Our target was a bacterial homeodomain-like domain-containing protein, with this sequence: MDTDKAIEIVNLLANGVDPETGEVFPNNSPYQHPEVIRSLFLAIKALEKMDKSEKRQKRLPRNAGKSWTEEEEYLLVKAFDEGKSINELSEVHKRTKGSIRSRLIKLEKIEEFKI

And here is the starting design, a minibinder of 74 residues: MSEEDKERIERFLERLIKDFPERDKRTGYRIMERLISTAEAEGWSLEEAKRRLESSISAYKRVMLRREAREANQ

Let's begin with the site. The target's helices presented polar N11 and N15, hydrophobic L12 and F41, and charged E8, R38 and E48, beside a loop running through V17 and G22. The binder laid its second and third helices across this surface. Every structure and binding effect here came from computation, and none from measurement.

Each candidate was built on the best design so far, and its edits carried forward only if it came out ahead.

## Candidate 1

The I31W, R34N, A41E variant was predicted to bind far less avidly than the starting design. Binder R34 had hydrogen-bonded to target Q32 and the backbone of target A14, N15 and Y31, while I31 and A41 rested against target N15 and R38, respectively. Asparagine was probably too short for that network, but the variant could not be placed reliably, so the cause stayed open.

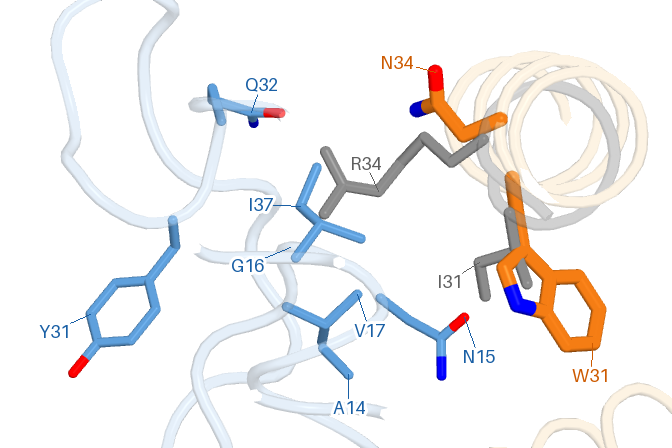
R34N and I31W laid onto the earlier pose near target A14, N15 and Q32, with old side chains gray, new ones orange and target residues blue. Here and below, any dashes link polar atoms that lie close in one sampled model; the discussion ignores those that don't recur across predictions.

## Candidate 2

In the R52Y, S55H, S56Q variant, the computed interaction was weakened. Binder R52 had paired with target E48, and both serines had hydrogen-bonded to target N11, with S56 also reaching target N15. No trustworthy pose emerged, so lost charge and crowding were only plausible explanations.

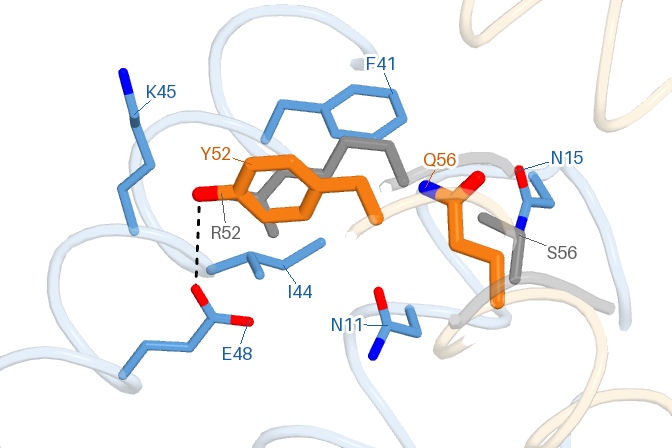
S56Q and R52Y with target N11, N15, F41 and E48.

## Candidate 3

Had R23Y, I31W and R66F gone ahead, the starting design was expected to remain by far the better binder. Aromatic rings could not replace the arginines' salt bridges to target E23 and E8, and tryptophan added bulk where isoleucine had met target N15. Where the new rings would sit was unresolved.

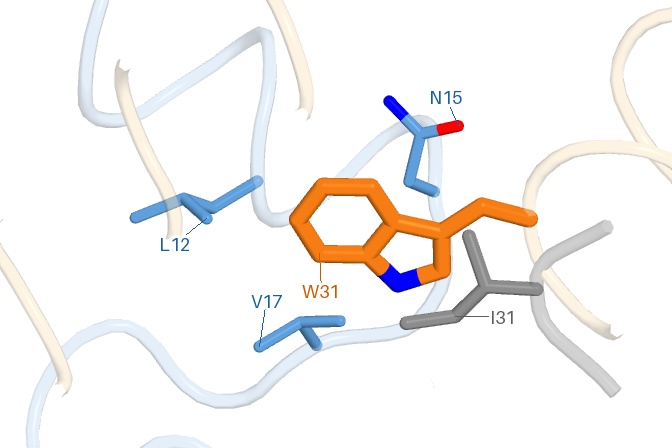
I31W with target L12, N15 and V17.

## Candidate 4

With the starting design as the baseline, Y60K lowered predicted affinity. This third-helix tyrosine had lain against V17 and G22 of the target loop, whereas lysine hydrogen-bonded to the backbone of target G22. That bond apparently did not repay the loss of the ring's broad surface.

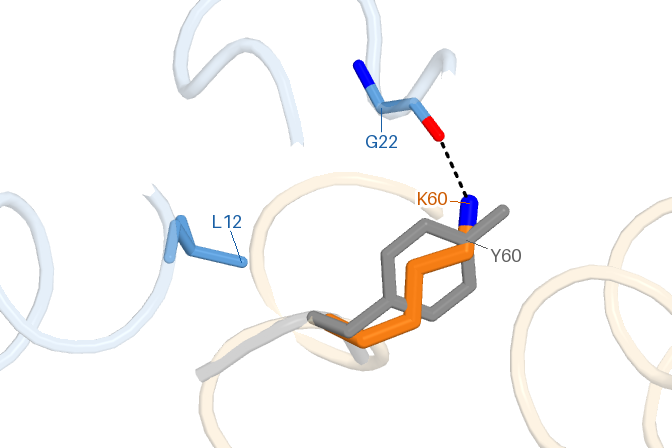
Y60K near target L12 and G22, with the old binder laid onto the new pose.

## Candidate 5

With T38V, the binder was predicted to bind better. Both side chains leaned on target F41 from the second helix, and they have nearly the same shape. But valine has a methyl in place of the hydroxyl, which probably suited the nonpolar ring. Binder L35 also joined in against target F41, and R30 reached target V24. This became the best design so far.

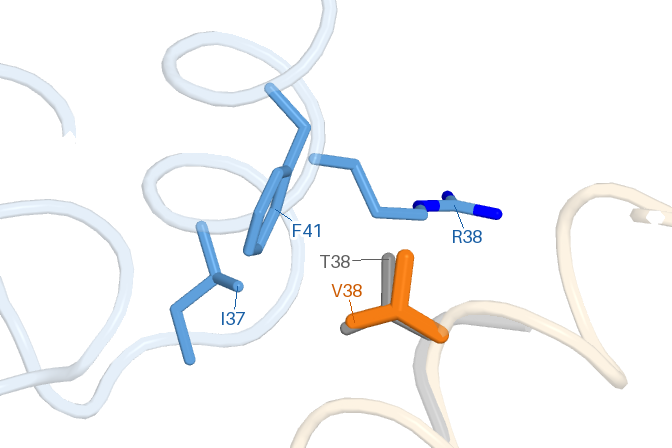
T38V with target I37, R38 and F41.

## Candidate 6

The R23E, E42P, Y60F variant was expected to bind far less avidly than the T38V design. Position 23 had no lasting contact before or after. Proline gave up E42's salt bridge to target R38 and may have disturbed the second helix, while phenylalanine met target G22 where tyrosine had met target V17. These effects could not be separated.

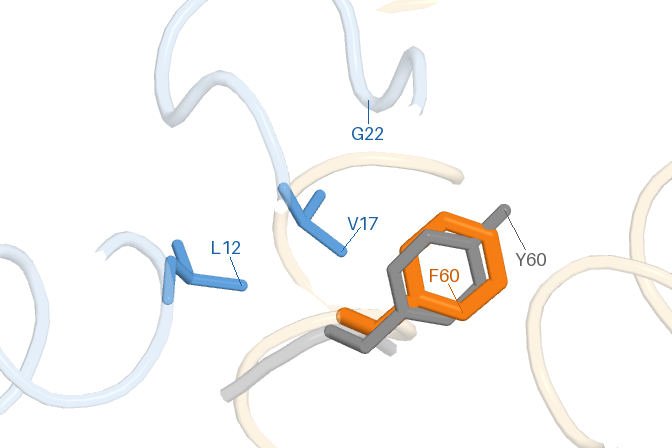
Y60F with target L12, V17 and G22.

## Candidate 7

In the R67H, R70D variant, the modelled interaction was greatly weakened. These third-helix arginines had only brushed the target loop around E20 and T21. Histidine stayed at the fringe and aspartate lost touch. Such faint contacts hardly explained the drop, although removing positive charge and adding an acid near target E20 may have mattered.

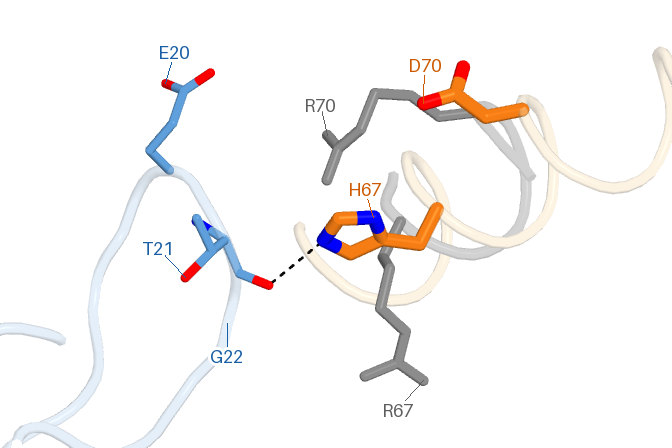
R67H and R70D with target E20, T21 and G22.

## Candidate 8

Had T27V and Y60T gone ahead, the T38V design was predicted to remain much the better binder. In the second helix, valine firmed up a glancing contact with target V24. At position 60, threonine only grazed target L12 and V17, giving up tyrosine's packing. New polar contacts from binder R67 to the target loop evidently did not compensate.

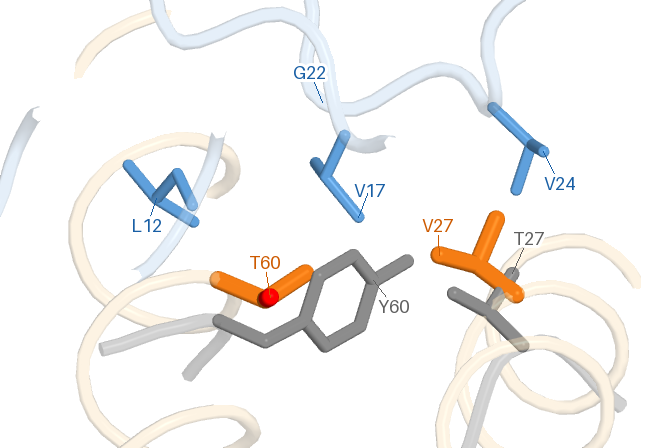
Y60T and T27V with target L12, V17, G22 and V24.

## Candidate 9

Relative to the best design so far, R34Y, V63Y and R66D sharply lowered predicted affinity. Think about what was at stake: R34's hydrogen bonds, V63's fit against target L12, and R66's salt bridge to target E8, which aspartate might instead repel. The variant had no dependable placement to show which mattered.

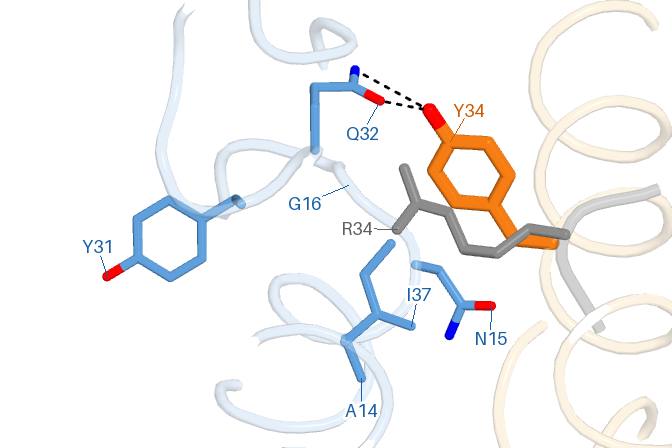
R34Y with target A14, N15, Y31 and Q32.

## Candidate 10

With R34Y and E42Y, the binder was expected to bind far worse. Y34 still packed into the site and hydrogen-bonded to target Q32, but arginine's bonds to the target backbone were gone. Y42 stayed against target R38, trading a salt bridge for a backbone hydrogen bond. Filling the space, it seemed, could not replace the charged groups.

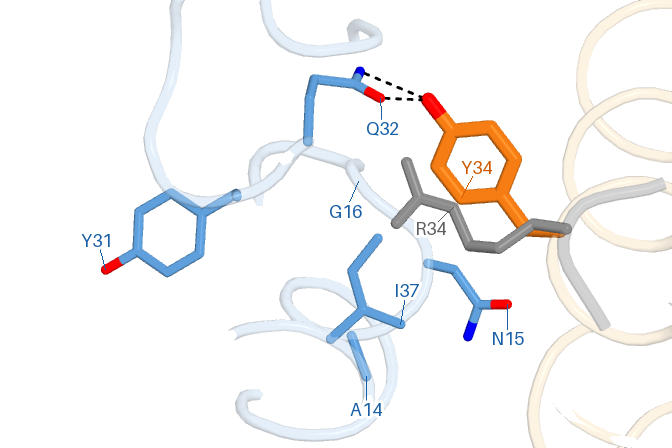
R34Y with target N15, G16, Q32 and I37.

## Candidate 11

The Y60S variant was predicted to bind far less avidly than the T38V design. Serine left target V17 and scarcely reached target L12, though binder I31 picked up contact with target V17. Because this edit stood alone, it was good evidence that position 60 needed a substantial side chain.

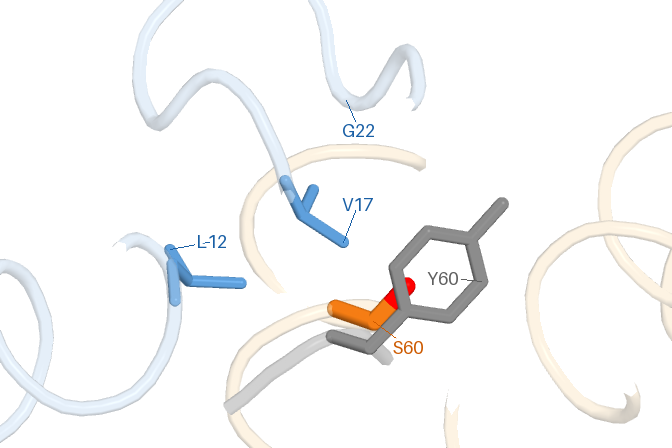
Y60S with target L12, V17 and G22.

## Candidate 12

In the T27V variant, the computed interaction was essentially preserved. Threonine had skimmed target V17 and V24. Valine settled against the latter, while binder A59 lost contact with target N11. The edit was not kept here, but it pointed to Y60T as the likely liability in candidate 8.

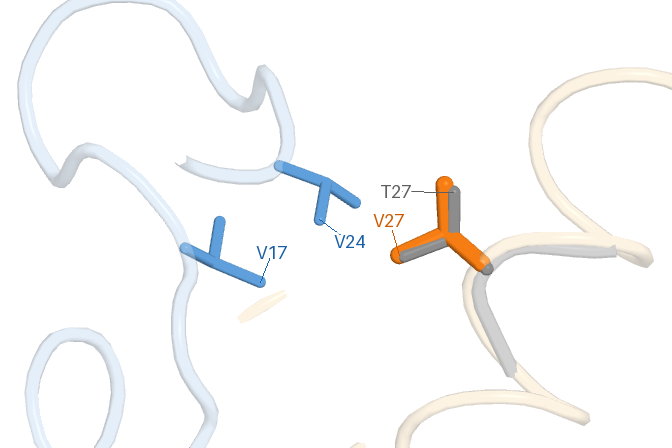
T27V with target V17 and V24.

## Candidate 13

If F20W and S56A went ahead, the T38V design was predicted to be outperformed, so both edits joined T38V. Position 20, in a binder loop, held no steady contact either way. Alanine surrendered serine's hydrogen bonds to target N11 and N15 and only lightly touched that patch, while the backbone of binder S55 gained a bond to target N11. The contacts did not clearly explain the gain, and neither edit was tested alone.

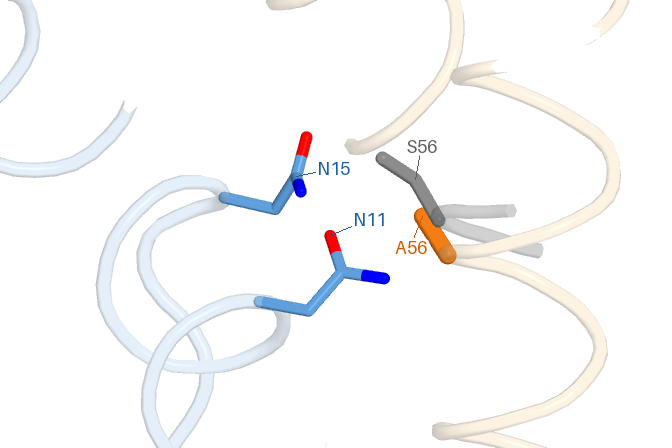
S56A with target N11 and N15.

## Candidate 14

Against this new baseline, R52Y lowered predicted affinity. Tyrosine lay against target F41 and K45, but the third helix lost R52's salt bridge to target E48. We can infer that the charge pair was worth more here than added aromatic packing.

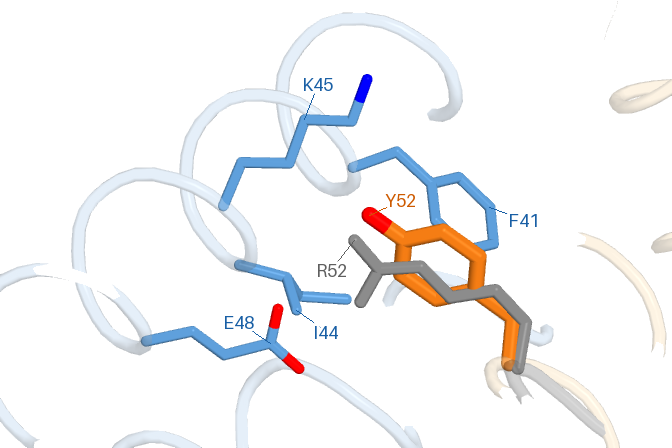
R52Y with target F41, K45 and E48.

## Candidate 15

With E42W and A56H, the binder was predicted to bind much worse. Tryptophan exchanged the salt bridge to target R38 for contact with target F41 and L42. Histidine reached well beyond alanine, pressing on target N11, N15 and F41 and hydrogen-bonding to that N15. Yet binder I31, L35 and R51 lost contacts, suggesting that the added bulk unsettled the surrounding fit.

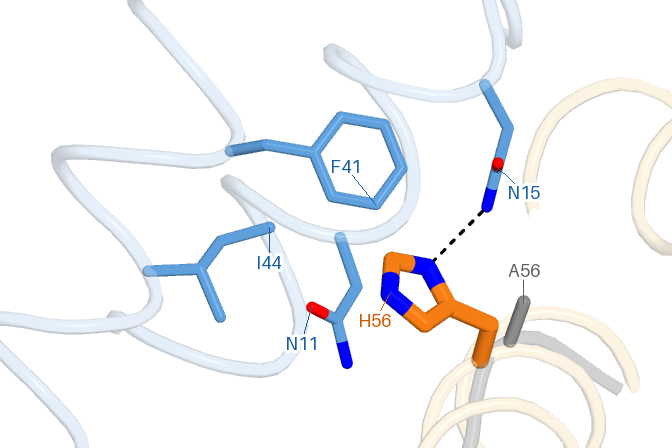
A56H with target N11, N15, F41 and I44.

## Candidate 16

The V38P, Y60M, V63R variant was expected to bind far less avidly than the best design so far. V38 had sat on target F41, Y60 on target L12, V17 and G22, and V63 on target P19. Proline within a helix and a charge at a nonpolar contact were both suspects, but no convincing pose was available to judge them.

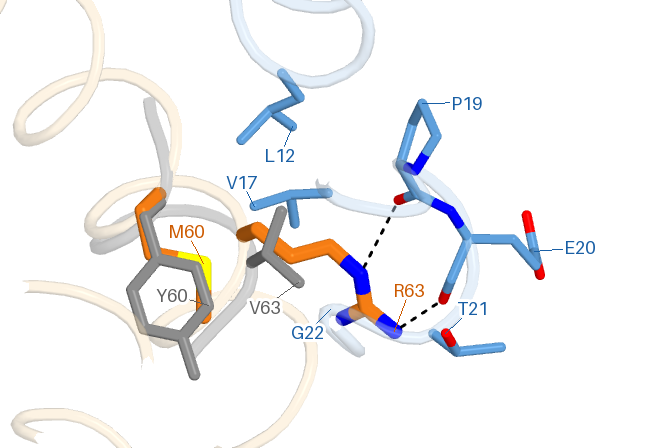
V63R and Y60M with target L12, V17, P19 and G22.

## Candidate 17

In the T27V, R30H, Y60L variant, the modelled interaction was strengthened, and all three edits carried forward. V27 nestled against target V17 and V24, which threonine had only skimmed. H30 kept arginine's contact with target V24 and added a hydrogen bond to the backbone of target N15. L60 held on to target G22 but gave up tyrosine's contacts with target L12 and V17.

Perhaps the second helix now took a larger share of the loop, while leucine retained bulk that serine and threonine had lacked. Remember that T27V alone had been neutral in an earlier background, so the credit belonged to the combination.

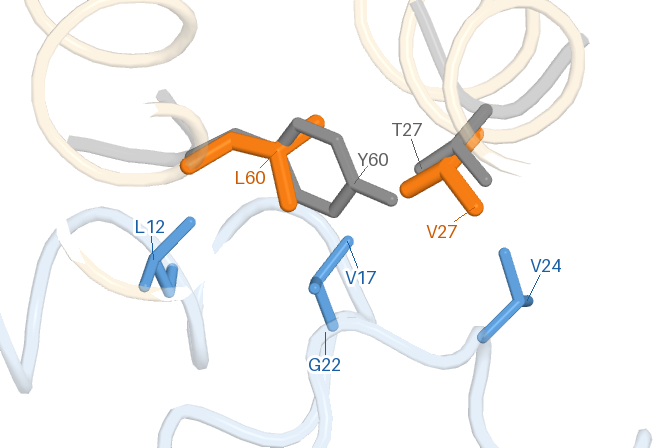
Y60L and T27V with target L12, V17, G22 and V24.

## Candidate 18

Had I31Y, R52N and R66D gone ahead, candidate 17 was expected to remain the far better binder. The edits removed the charges paired with target E48 and E8, and put a large ring where I31 had fitted against target N15 and V17. The bound arrangement was uncertain, though the result agreed with the earlier cost of replacing R52.

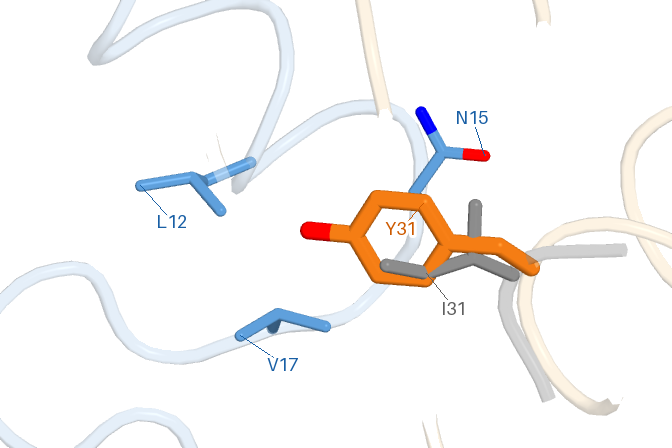
I31Y with target L12, N15 and V17.

## Candidate 19

With candidate 17 as the baseline, V27W, W44M and V63I greatly lowered predicted affinity. W27 kept target V24 but lost target V17. In the binder's loop, methionine let go of target F41, which W44 had covered. I63 added target G22 to valine's contacts with target P19 and T21, but the lost hydrophobic packing may have counted for more.

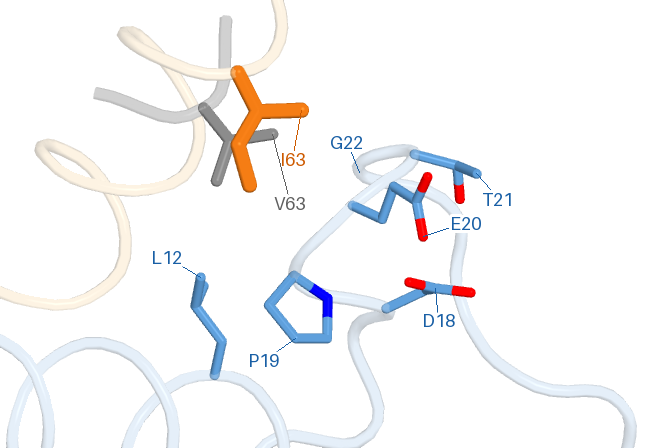
V63I with target P19, T21 and G22.

## What the target wanted

The best design overall was candidate 17, carrying F20W, T27V, R30H, T38V, S56A and Y60L. It was predicted to bind far better than the start, with a confidently modelled interface.

Here is its sequence: MSEEDKERIERFLERLIKDWPERDKRVGYHIMERLISVAEAEGWSLEEAKRRLESAISALKRVMLRREAREANQ

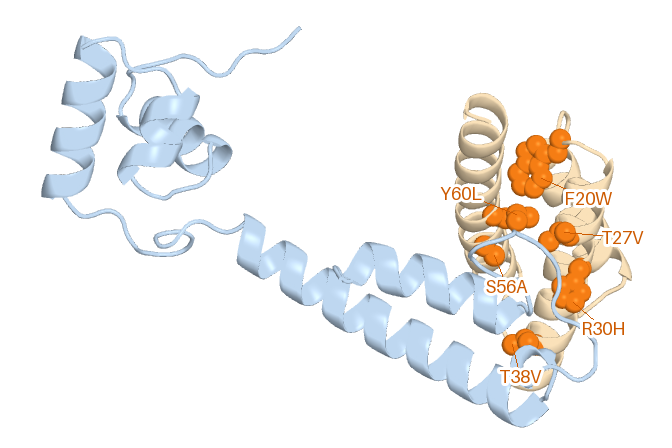
The whole final complex, with the target pale blue, the binder pale orange and side chains that differ from the start as orange spheres.

So what should you take away? First, the predictions favored nonpolar cover in two places. Binder L35, V38 and W44 gathered around target F41, while V27, I31, L60 and V63 lined the target loop. Valine beat threonine at position 38, and position 60 appeared to need a sizeable, largely nonpolar side chain such as tyrosine or leucine.

Second, they favored designs with arginine at 34 and histidine at 30 bonding to the target backbone, and small residues at 55 and 56 beside target N11. Third, they favored positive charge around the edges: R51 and R52 facing target E48, R62 and R66 facing target E8, and R67 and R70 toward the loop.

The predictions went against serine, threonine or lysine at 60, and against trading R52's charge for a ring. More tentatively, since those edits came in groups, they went against replacing R34, putting proline in the second helix, turning edge arginines into acids, and placing bulky rings at 27, 31 or 56.